Engineer: The target is peptidase S1 from Halomonas: MVAIQGKQGRHAWMGALVGAGLMLVGVSGAQANDLNWQATPTYGSVSLSSGFMPDPHQVSLSAGGSTQVTSSLGSGCAGYVHGGAPDVDLYYDAGSLPLHIYVESQTDTTLVINAPDGRWYCNDDAIGLDPMVSFPKAQSGMYNIWVGVWGSSDLRSATLNFTEITPR

The starting binder is a nanobody: EVQLQASGGGLVQPGGSLRLSCAASGITVPLKFPSWYRQAPGKQREVVATIILNGRTIYQDSVEGRFTISRDMAKNTVYLQMNSLKPEDTAVYFCNALDPDGSSEGYWGQGTQVTVSS

Predicted structure:
């Protein structure tokens, strides 16, 4: 009697592997991550050093896309994003101040961030509020940022904000 | 046209050393935020080391004291000296840097494999 173990395709994960990858790349049971952190960000890169002016630094964008993000990526992760590229890459030179990243929109948006340490920080508390992710002791390095739309793959206008001043 | 070329990976025993290089071509000015990232199979990519705007170096906790990031401004090349290597350092290593011009374009090198095993 042979139990058949369901196997997803060994090529389902195509992370940023460049170079001589070994055939031991199949990750059984791991959920595929469709967010391409190496792609050129759709709305560009932002370089900020602690104490930056103006504060907040703002980026106008269209939130949303066809890739659904779920809590399997991380706590609070939700919404539909453009998985083919980040919306914005932030290169941050941190100091002693906290860093807050938030979205302003007339619609229900979500925020999905991959920090320099590779952890996902998300906010889907979109009950009529602008999503925010705060880093009390922010790391220096690259943050990949996706701004999503809750509940549909529609595109919605939004403003992405970076601030070191605690919002009210 | 700007390309980053990472090299210097290989197979090494625990406690060994490797030196990674990341050479920029297609640009004559120094790049900003030169960094090394790594990704092991089944794990998220993570920063290893970064040179920030004032020249200060920042390291991931697990490599601090063992790894050293440096740059040669004239050659537009970034290095990662990796000492006291551990099996946990096994990953594909990527270099990254930002265009210093107003475009703020980010560039990635092709990865170079580092394997630490006995």
């Amino acid at each position: 009697m042979v139990a058949i173990q369901g196997k997803q395709g060994r090529h389902a994960w195509m992370g940023a592997l460049v170079g001589a990858g070994l055939m031991l790349v199949g990750v059984s049971g791991a959920q595929a991550n469709d967010l391409n952190w190496q792609a050129t960000p759709t709305y560009g890169s932002v370089s900020l050093s602690s104490g930056f002016m103006p504060d907040p630094h703002q980026v106008s964008l269209s939130a949303g896309g066809s890739t659904q993000v779920t809590s399997s990526l991380g706590s609070g992760c939700a919404g539909y994003v453009h998985g083919g590229a980040p919306d914005v890459d932030l290169y941050y030179d941190a100091g002693s101040l906290p860093l807050h990243i938030y979205v302003e929109s007339q619609t229900d948006t979500t925020l999905v961030i991959n920090a320099p340490d590779g952890r996902w920080y998300c906010n889907d508390d979109a009950i009529g509020l602008d999503p925010m992710v705060s880093f009390p002791k922010a790391q220096s390095g690259m943050y990949n940022i996706w701004v999503g739309v809750w509940g549909s793959s529609d595109l919605r206008s939004a403003t992405l904000n970076f601030t070191e001043i605690t919002p009210r | 046209e700007v390309q980053l070329q990472a090299s210097g990976g290989g197979l090494v025993q625990p406690g060994g050393s490797l030196r990674l290089s990341c050479a920029a071509s297609g640009i004559t000015v120094p790049l900003k935020f030169p960094s090394w990232y790594r990704q092991a199979p089944g794990k998220q990519r993570e920063v290893v080391a970064t040179i920030i705007l004032n020249g200060r170096t920042i390291y991931q906790d697990s490599v601090e004291g063992r790894f050293t990031i440096s740059r040669d401004m004239a050659k537009n090349t970034v290095y990662l000296q990796m000492n006291s290597l551990k099996p946990e350092d096994t990953a594909v290593y990527f270099c990254n840097a930002l265009d210093p011009d107003g475009s703020s374009e980010g560039y990635w090198g092709q990865g170079t494999q580092v394997t630490v095993s006995s």

Numbering runs sequentially along each chain, with no antibody scheme. Where does the nanobody sit?

Analyst: All structures and binding effects here are computed, not measured. The site spans target strands and adjoining loops. The binder's framework supplies much of the contact: R45 hydrogen-bonds to target N114, A115 and N144, V47 pairs backbones with target P116, and Y37 and W108 meet target M142. From the binder's loops, F33, N96 and L98 gather around target Y91, while R56 forms a salt bridge with target D93.

Engineer: The first trial is L to I at position 98, in CDR3, where the leucine rests against target Y91. What happens?

Analyst: The predicted effect is negative, and no reliable pose emerges. Isoleucine is just as hydrophobic but branches closer to the backbone, so shape may matter beside that aromatic ring.

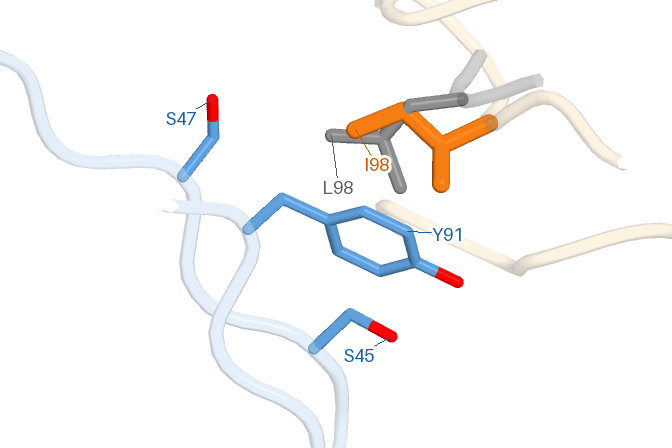
L to I at position 98 near target S45, S47 and Y91, with the old side chain gray, the new one orange and target residues blue. In every panel, a dashed line is a polar contact in that particular model; only those that persist from model to model count as bonds in the text.

Engineer: Next come G to P at position 102 and G to K at position 106, both in CDR3. Binder G102 has no lasting contact, and G106 grazes target S45 and Y91.

Analyst: The predicted effect is neutral, so the parent, our best design so far, stays. Binder K106 forms a salt bridge with target D89, hydrogen-bonds to the backbone of target W37 and A39, and touches target M142. But the pose moves, and binder R45 loses its backbone bonds to target N114 and A115, perhaps cancelling the gain.

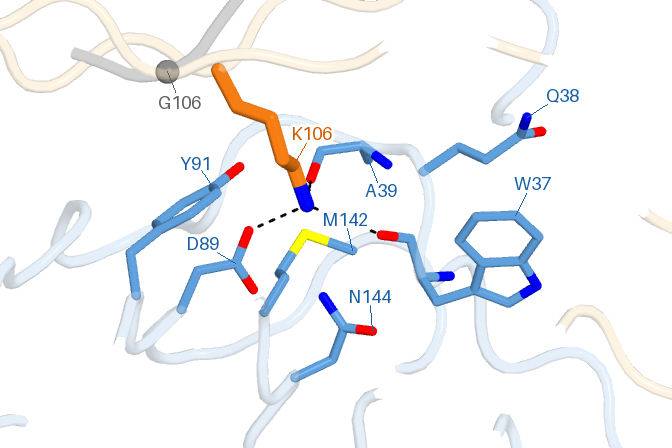
G to K at position 106, with target W37, A39, D89 and M142.

Engineer: What about G to K at position 106 with I to S at position 58 and E to T at position 105? Binder I58 only brushes target S140, and E105 target T40.

Analyst: Here the predicted effect is positive, and all three mutations enter the parent. Binder K106 again reaches target D89, W37 and A39, while S58 and T105 remain peripheral. Binder F33 trades target Y92 and D93 for S47. Removing a glutamate may suit this acidic target, but no mutation can be credited individually.

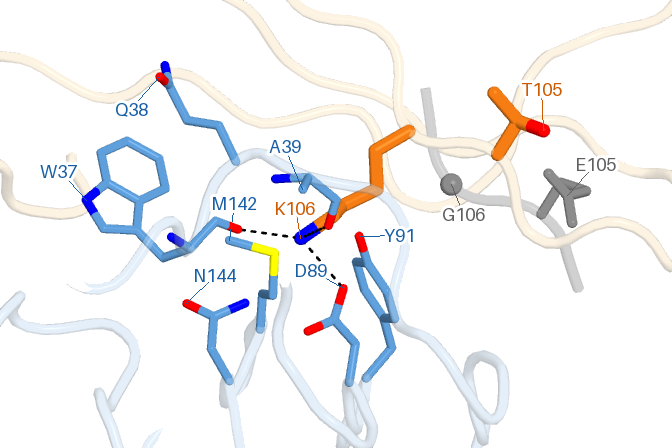
G to K at position 106 and E to T at position 105, with target W37, A39, D89 and M142.

Engineer: Now S to N at position 104, T to Q at position 105 and K to H at position 106. Binder S104 lies against target S45, T105 skims target T40, and K106 pairs with target D89.

Analyst: The predicted effect is strongly negative, with no dependable pose. Histidine is shorter than lysine and mostly uncharged, so it probably cannot keep the salt bridge, though the other mutations may contribute.

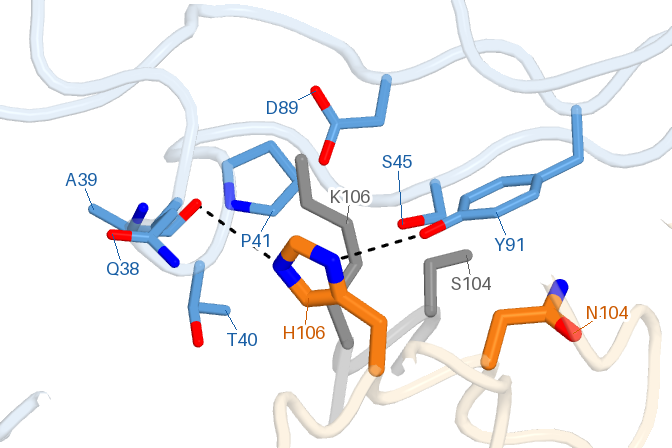
K to H at position 106 and S to N at position 104, with target S45, D89 and Y91.

Engineer: Take F to M at position 33, R to Y at position 56 and L to H at position 98. Binder F33 contacts target S47 and Y91, R56 pairs with target D93, and L98 also touches Y91.

Analyst: A large negative effect is predicted, and the binder finds no convincing placement. Disturbing the hydrophobic cover on target Y91 and removing the charge facing D93 could each be costly.

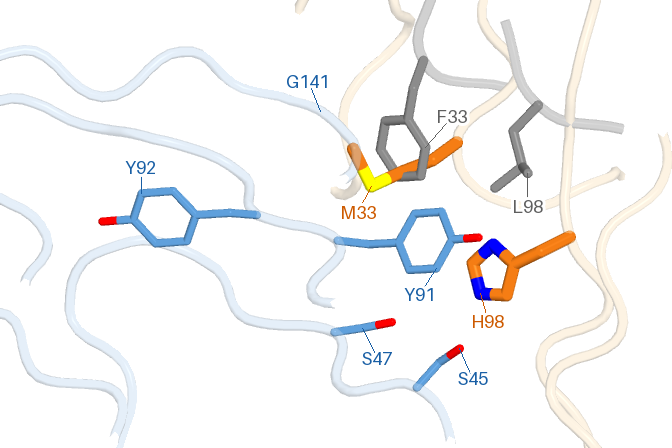
F to M at position 33 and L to H at position 98, with target S47 and Y91.

Engineer: And I to T at position 52? That CDR2 isoleucine sits against target D93.

Analyst: The predicted effect is strongly positive, and this becomes the parent. Binder T52 still touches D93, and a smaller, polar side chain plausibly suits a carboxylate better. As the pose adjusts, binder F33 regains target D93, Y37 recovers a hydrogen bond to the backbone of target M142, and Q44 gains one to that of target R119.

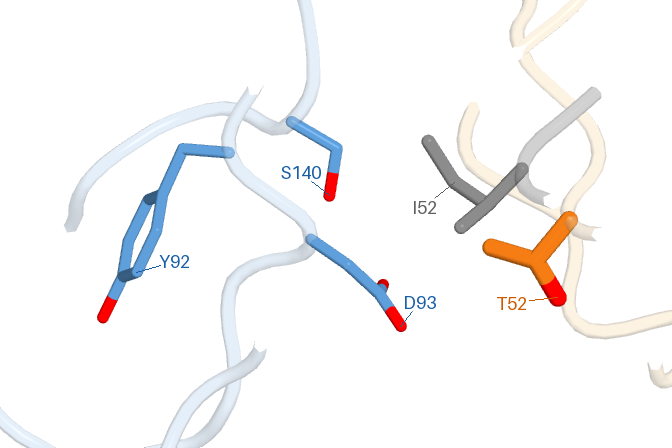
I to T at position 52, with target Y92, D93 and S140.

Engineer: The next trial pairs R to S at position 56 with S to L at position 104. Binder R56 holds target D93 and the backbone of A94. Binder S104 touches target G44 and hydrogen-bonds to the backbone of S45.

Analyst: Its predicted effect is negative, by a wide margin. Binder S56 has no stable contact, while L104 lies on target S45 and V46 without the hydrogen bond. The lost salt bridge is a likely cause, though it is not isolated.

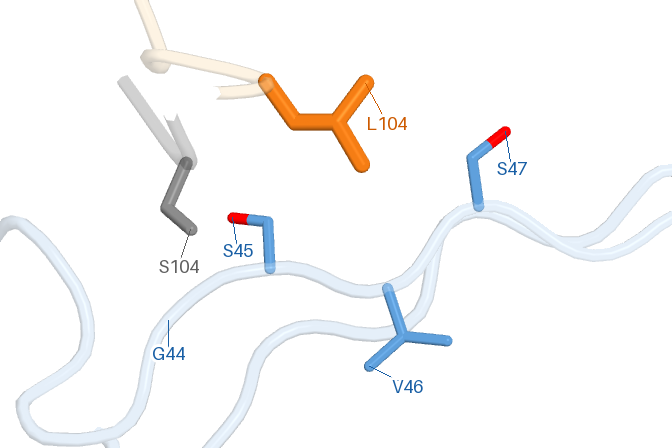
S to L at position 104, with target G44, S45, V46 and S47.

Engineer: Consider S to I at position 58, L to N at position 98 and K to S at position 106. Binder S58 hardly reaches target S140, L98 covers target S45 and Y91, and K106 pairs with target D89.

Analyst: The prediction is a large negative effect, without a trustworthy pose. Small polar residues at 98 and 106 probably offer neither hydrophobic packing nor the reach to D89.

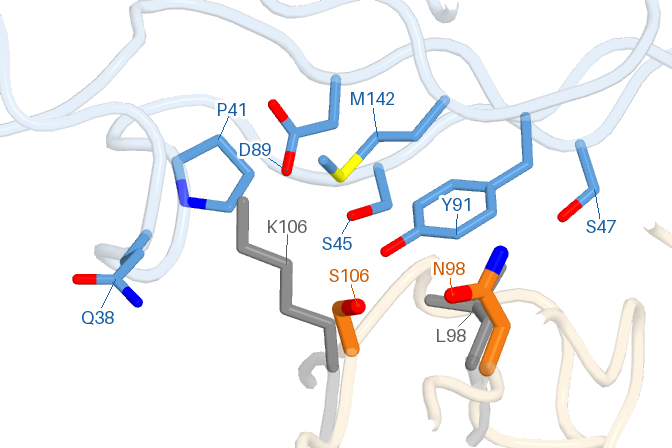
K to S at position 106 and L to N at position 98, overlaid on the parent's pose, with target S45, D89 and Y91.

Engineer: How about R to F at position 56, N to S at position 96 and S to G at position 104? The old side chains engage target D93, Y91 and S45, respectively.

Analyst: Again the predicted effect is strongly negative, and the pose is uncertain. Phenylalanine cannot make the salt bridge, serine may fall short of Y91, and glycine may loosen CDR3. Their shares cannot be separated.

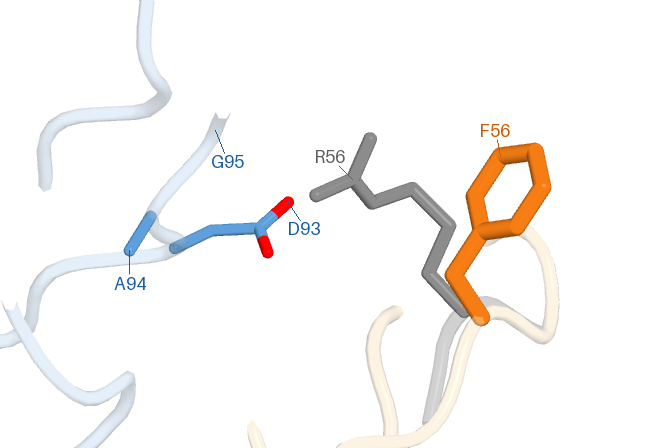
R to F at position 56, overlaid on the parent's pose, with target D93, A94 and G95.

Engineer: Then T to I at position 52, S to L at position 104 and K to Q at position 106. The old residues meet target D93, S45 and D89, in that order.

Analyst: Together they have a strongly negative predicted effect and give no settled pose. Restoring isoleucine undoes an earlier gain, which may explain much of it, and glutamine lacks the charge to pair with D89.

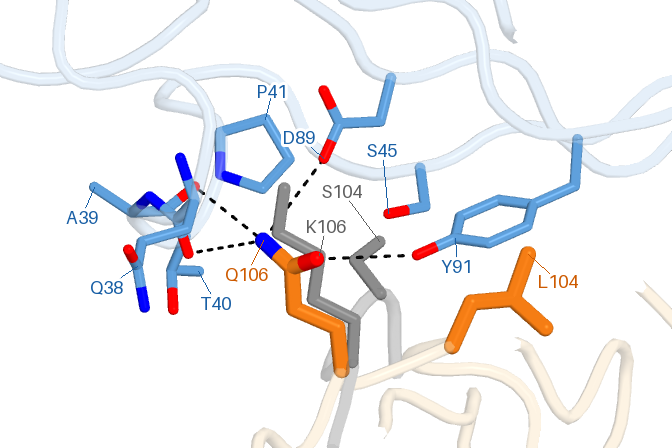
K to Q at position 106 and S to L at position 104, with target S45, D89 and Y91.

Engineer: Suppose N to S at position 54 accompanies S to L at position 104. Binder N54 has no persistent contact, and S104 bonds to the backbone of target S45.

Analyst: The predicted effect is about nil, and the parent stays. Binder S54 remains out of contact, and L104 again lies on target S45 and V46. Leucine can therefore be tolerated, which points toward the accompanying mutations in its earlier trials.

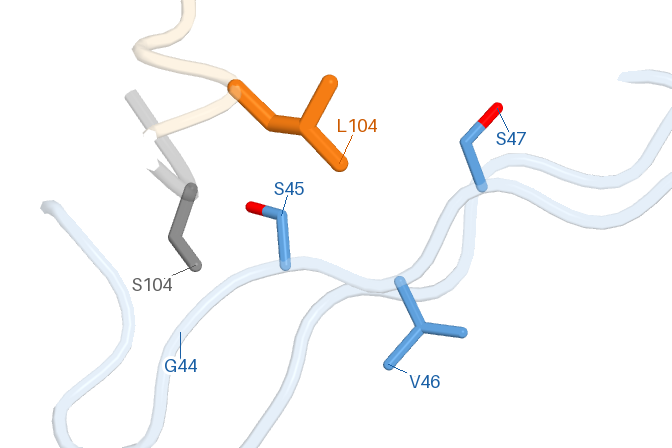
S to L at position 104, with target G44, S45, V46 and S47.

Engineer: What of N to S at position 54 alone, with that asparagine still off the target?

Analyst: Alone, its predicted effect is strongly negative. The serine makes no steady contact either, but the pose shifts, and binder Q44 and E46 lose target R119 and D117. Local contacts do not explain this. Leucine at 104 may have compensated in the previous trial.

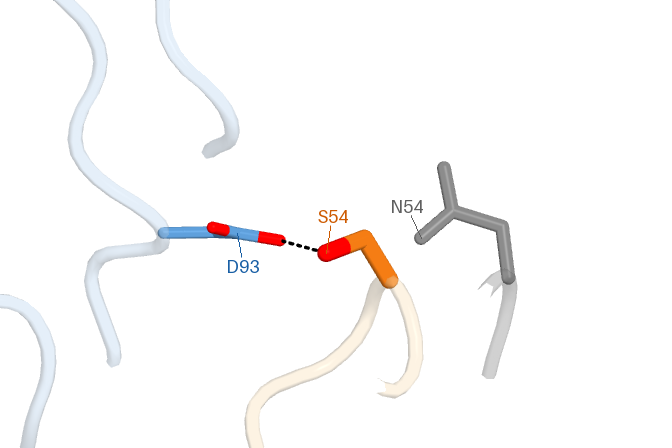
N to S at position 54, with target D93.

Engineer: Now G to P at position 102 with K to V at position 106. Binder G102 is off the interface, while K106 engages target W37, Q38, A39, M142 and D89.

Analyst: The effect is predicted to be positive, and both are carried forward. Binder V106 gives up the salt bridge and settles on target Y91. Binder Y37 and R45 now pack against target M142, although T52 leaves target D93 and N96 loses its bond to Y91. Hydrophobic packing may replace the charge pair, and P102, still without contact, may stiffen the loop. Neither mutation is tested alone.

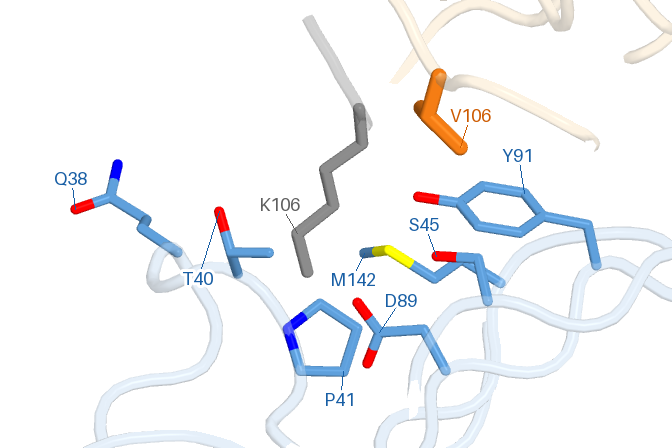
K to V at position 106, with target D89, Y91 and M142.

Engineer: Next are K to Y at position 32 and S to D at position 104. Binder K32 grazes target S47, and S104 now only skirts target S45 and S47.

Analyst: A strongly negative effect is predicted, with no credible pose. Such light contacts explain little, though losing a positive charge and adding a negative one may be unfavorable near target D89 and D93.

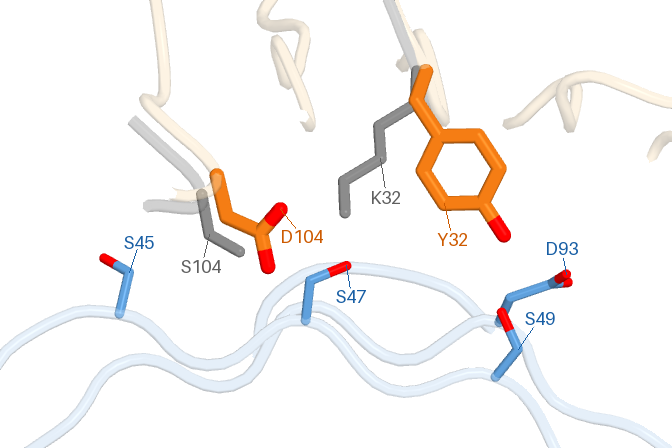
S to D at position 104 and K to Y at position 32, overlaid on the parent's pose, with target S45, S47 and D93.

Engineer: And R to K at position 56, where the arginine holds target D93 and the backbone of A94?

Analyst: The predicted effect is neutral, so arginine stays. Lysine keeps the salt bridge and the backbone hydrogen bond, suggesting that either long, positive side chain serves.

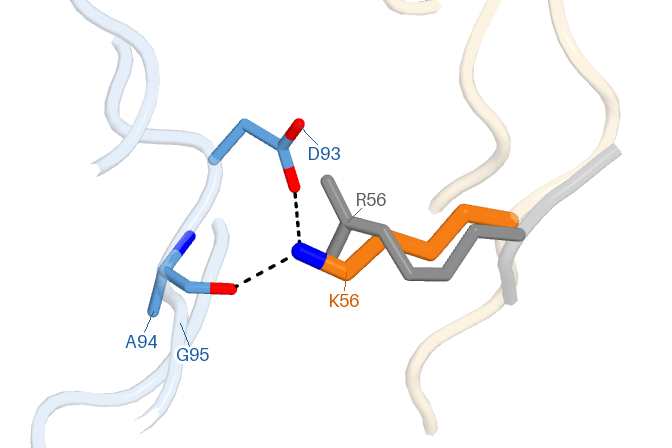
R to K at position 56, with target D93, A94 and G95.

Engineer: Which design is best overall?

Analyst: The one carrying T52, S58, P102, T105 and V106: EVQLQASGGGLVQPGGSLRLSCAASGITVPLKFPSWYRQAPGKQREVVATITLNGRTSYQDSVEGRFTISRDMAKNTVYLQMNSLKPEDTAVYFCNALDPDPSSTVYWGQGTQVTVSS

Its modelled interface is confident, and it is predicted to bind much better than the start.

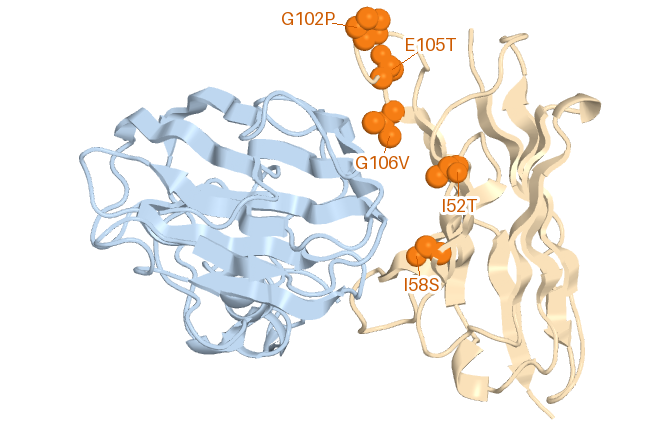
The final complex, with the target pale blue, the binder pale orange and side chains that differ from the start as orange spheres.

Engineer: So what does this target want from a binder?

Analyst: The predictions favor hydrophobic cover on target Y91 from binder F33, L98 and V106, with valine tested only alongside P102. Near target D93, they favor arginine or lysine at binder position 56 and threonine over isoleucine at 52. Binder Y37, R45, V47 and W108 hold the patch around target N114, P116 and M142, although no trial varies them.

They argue against isoleucine at 98 and serine alone at 54. With less certainty, since these mutations come in combinations, they also disfavor an uncharged residue at 56, a polar one at 98, an uncharged polar one at 106, and shifting the loops toward negative charge.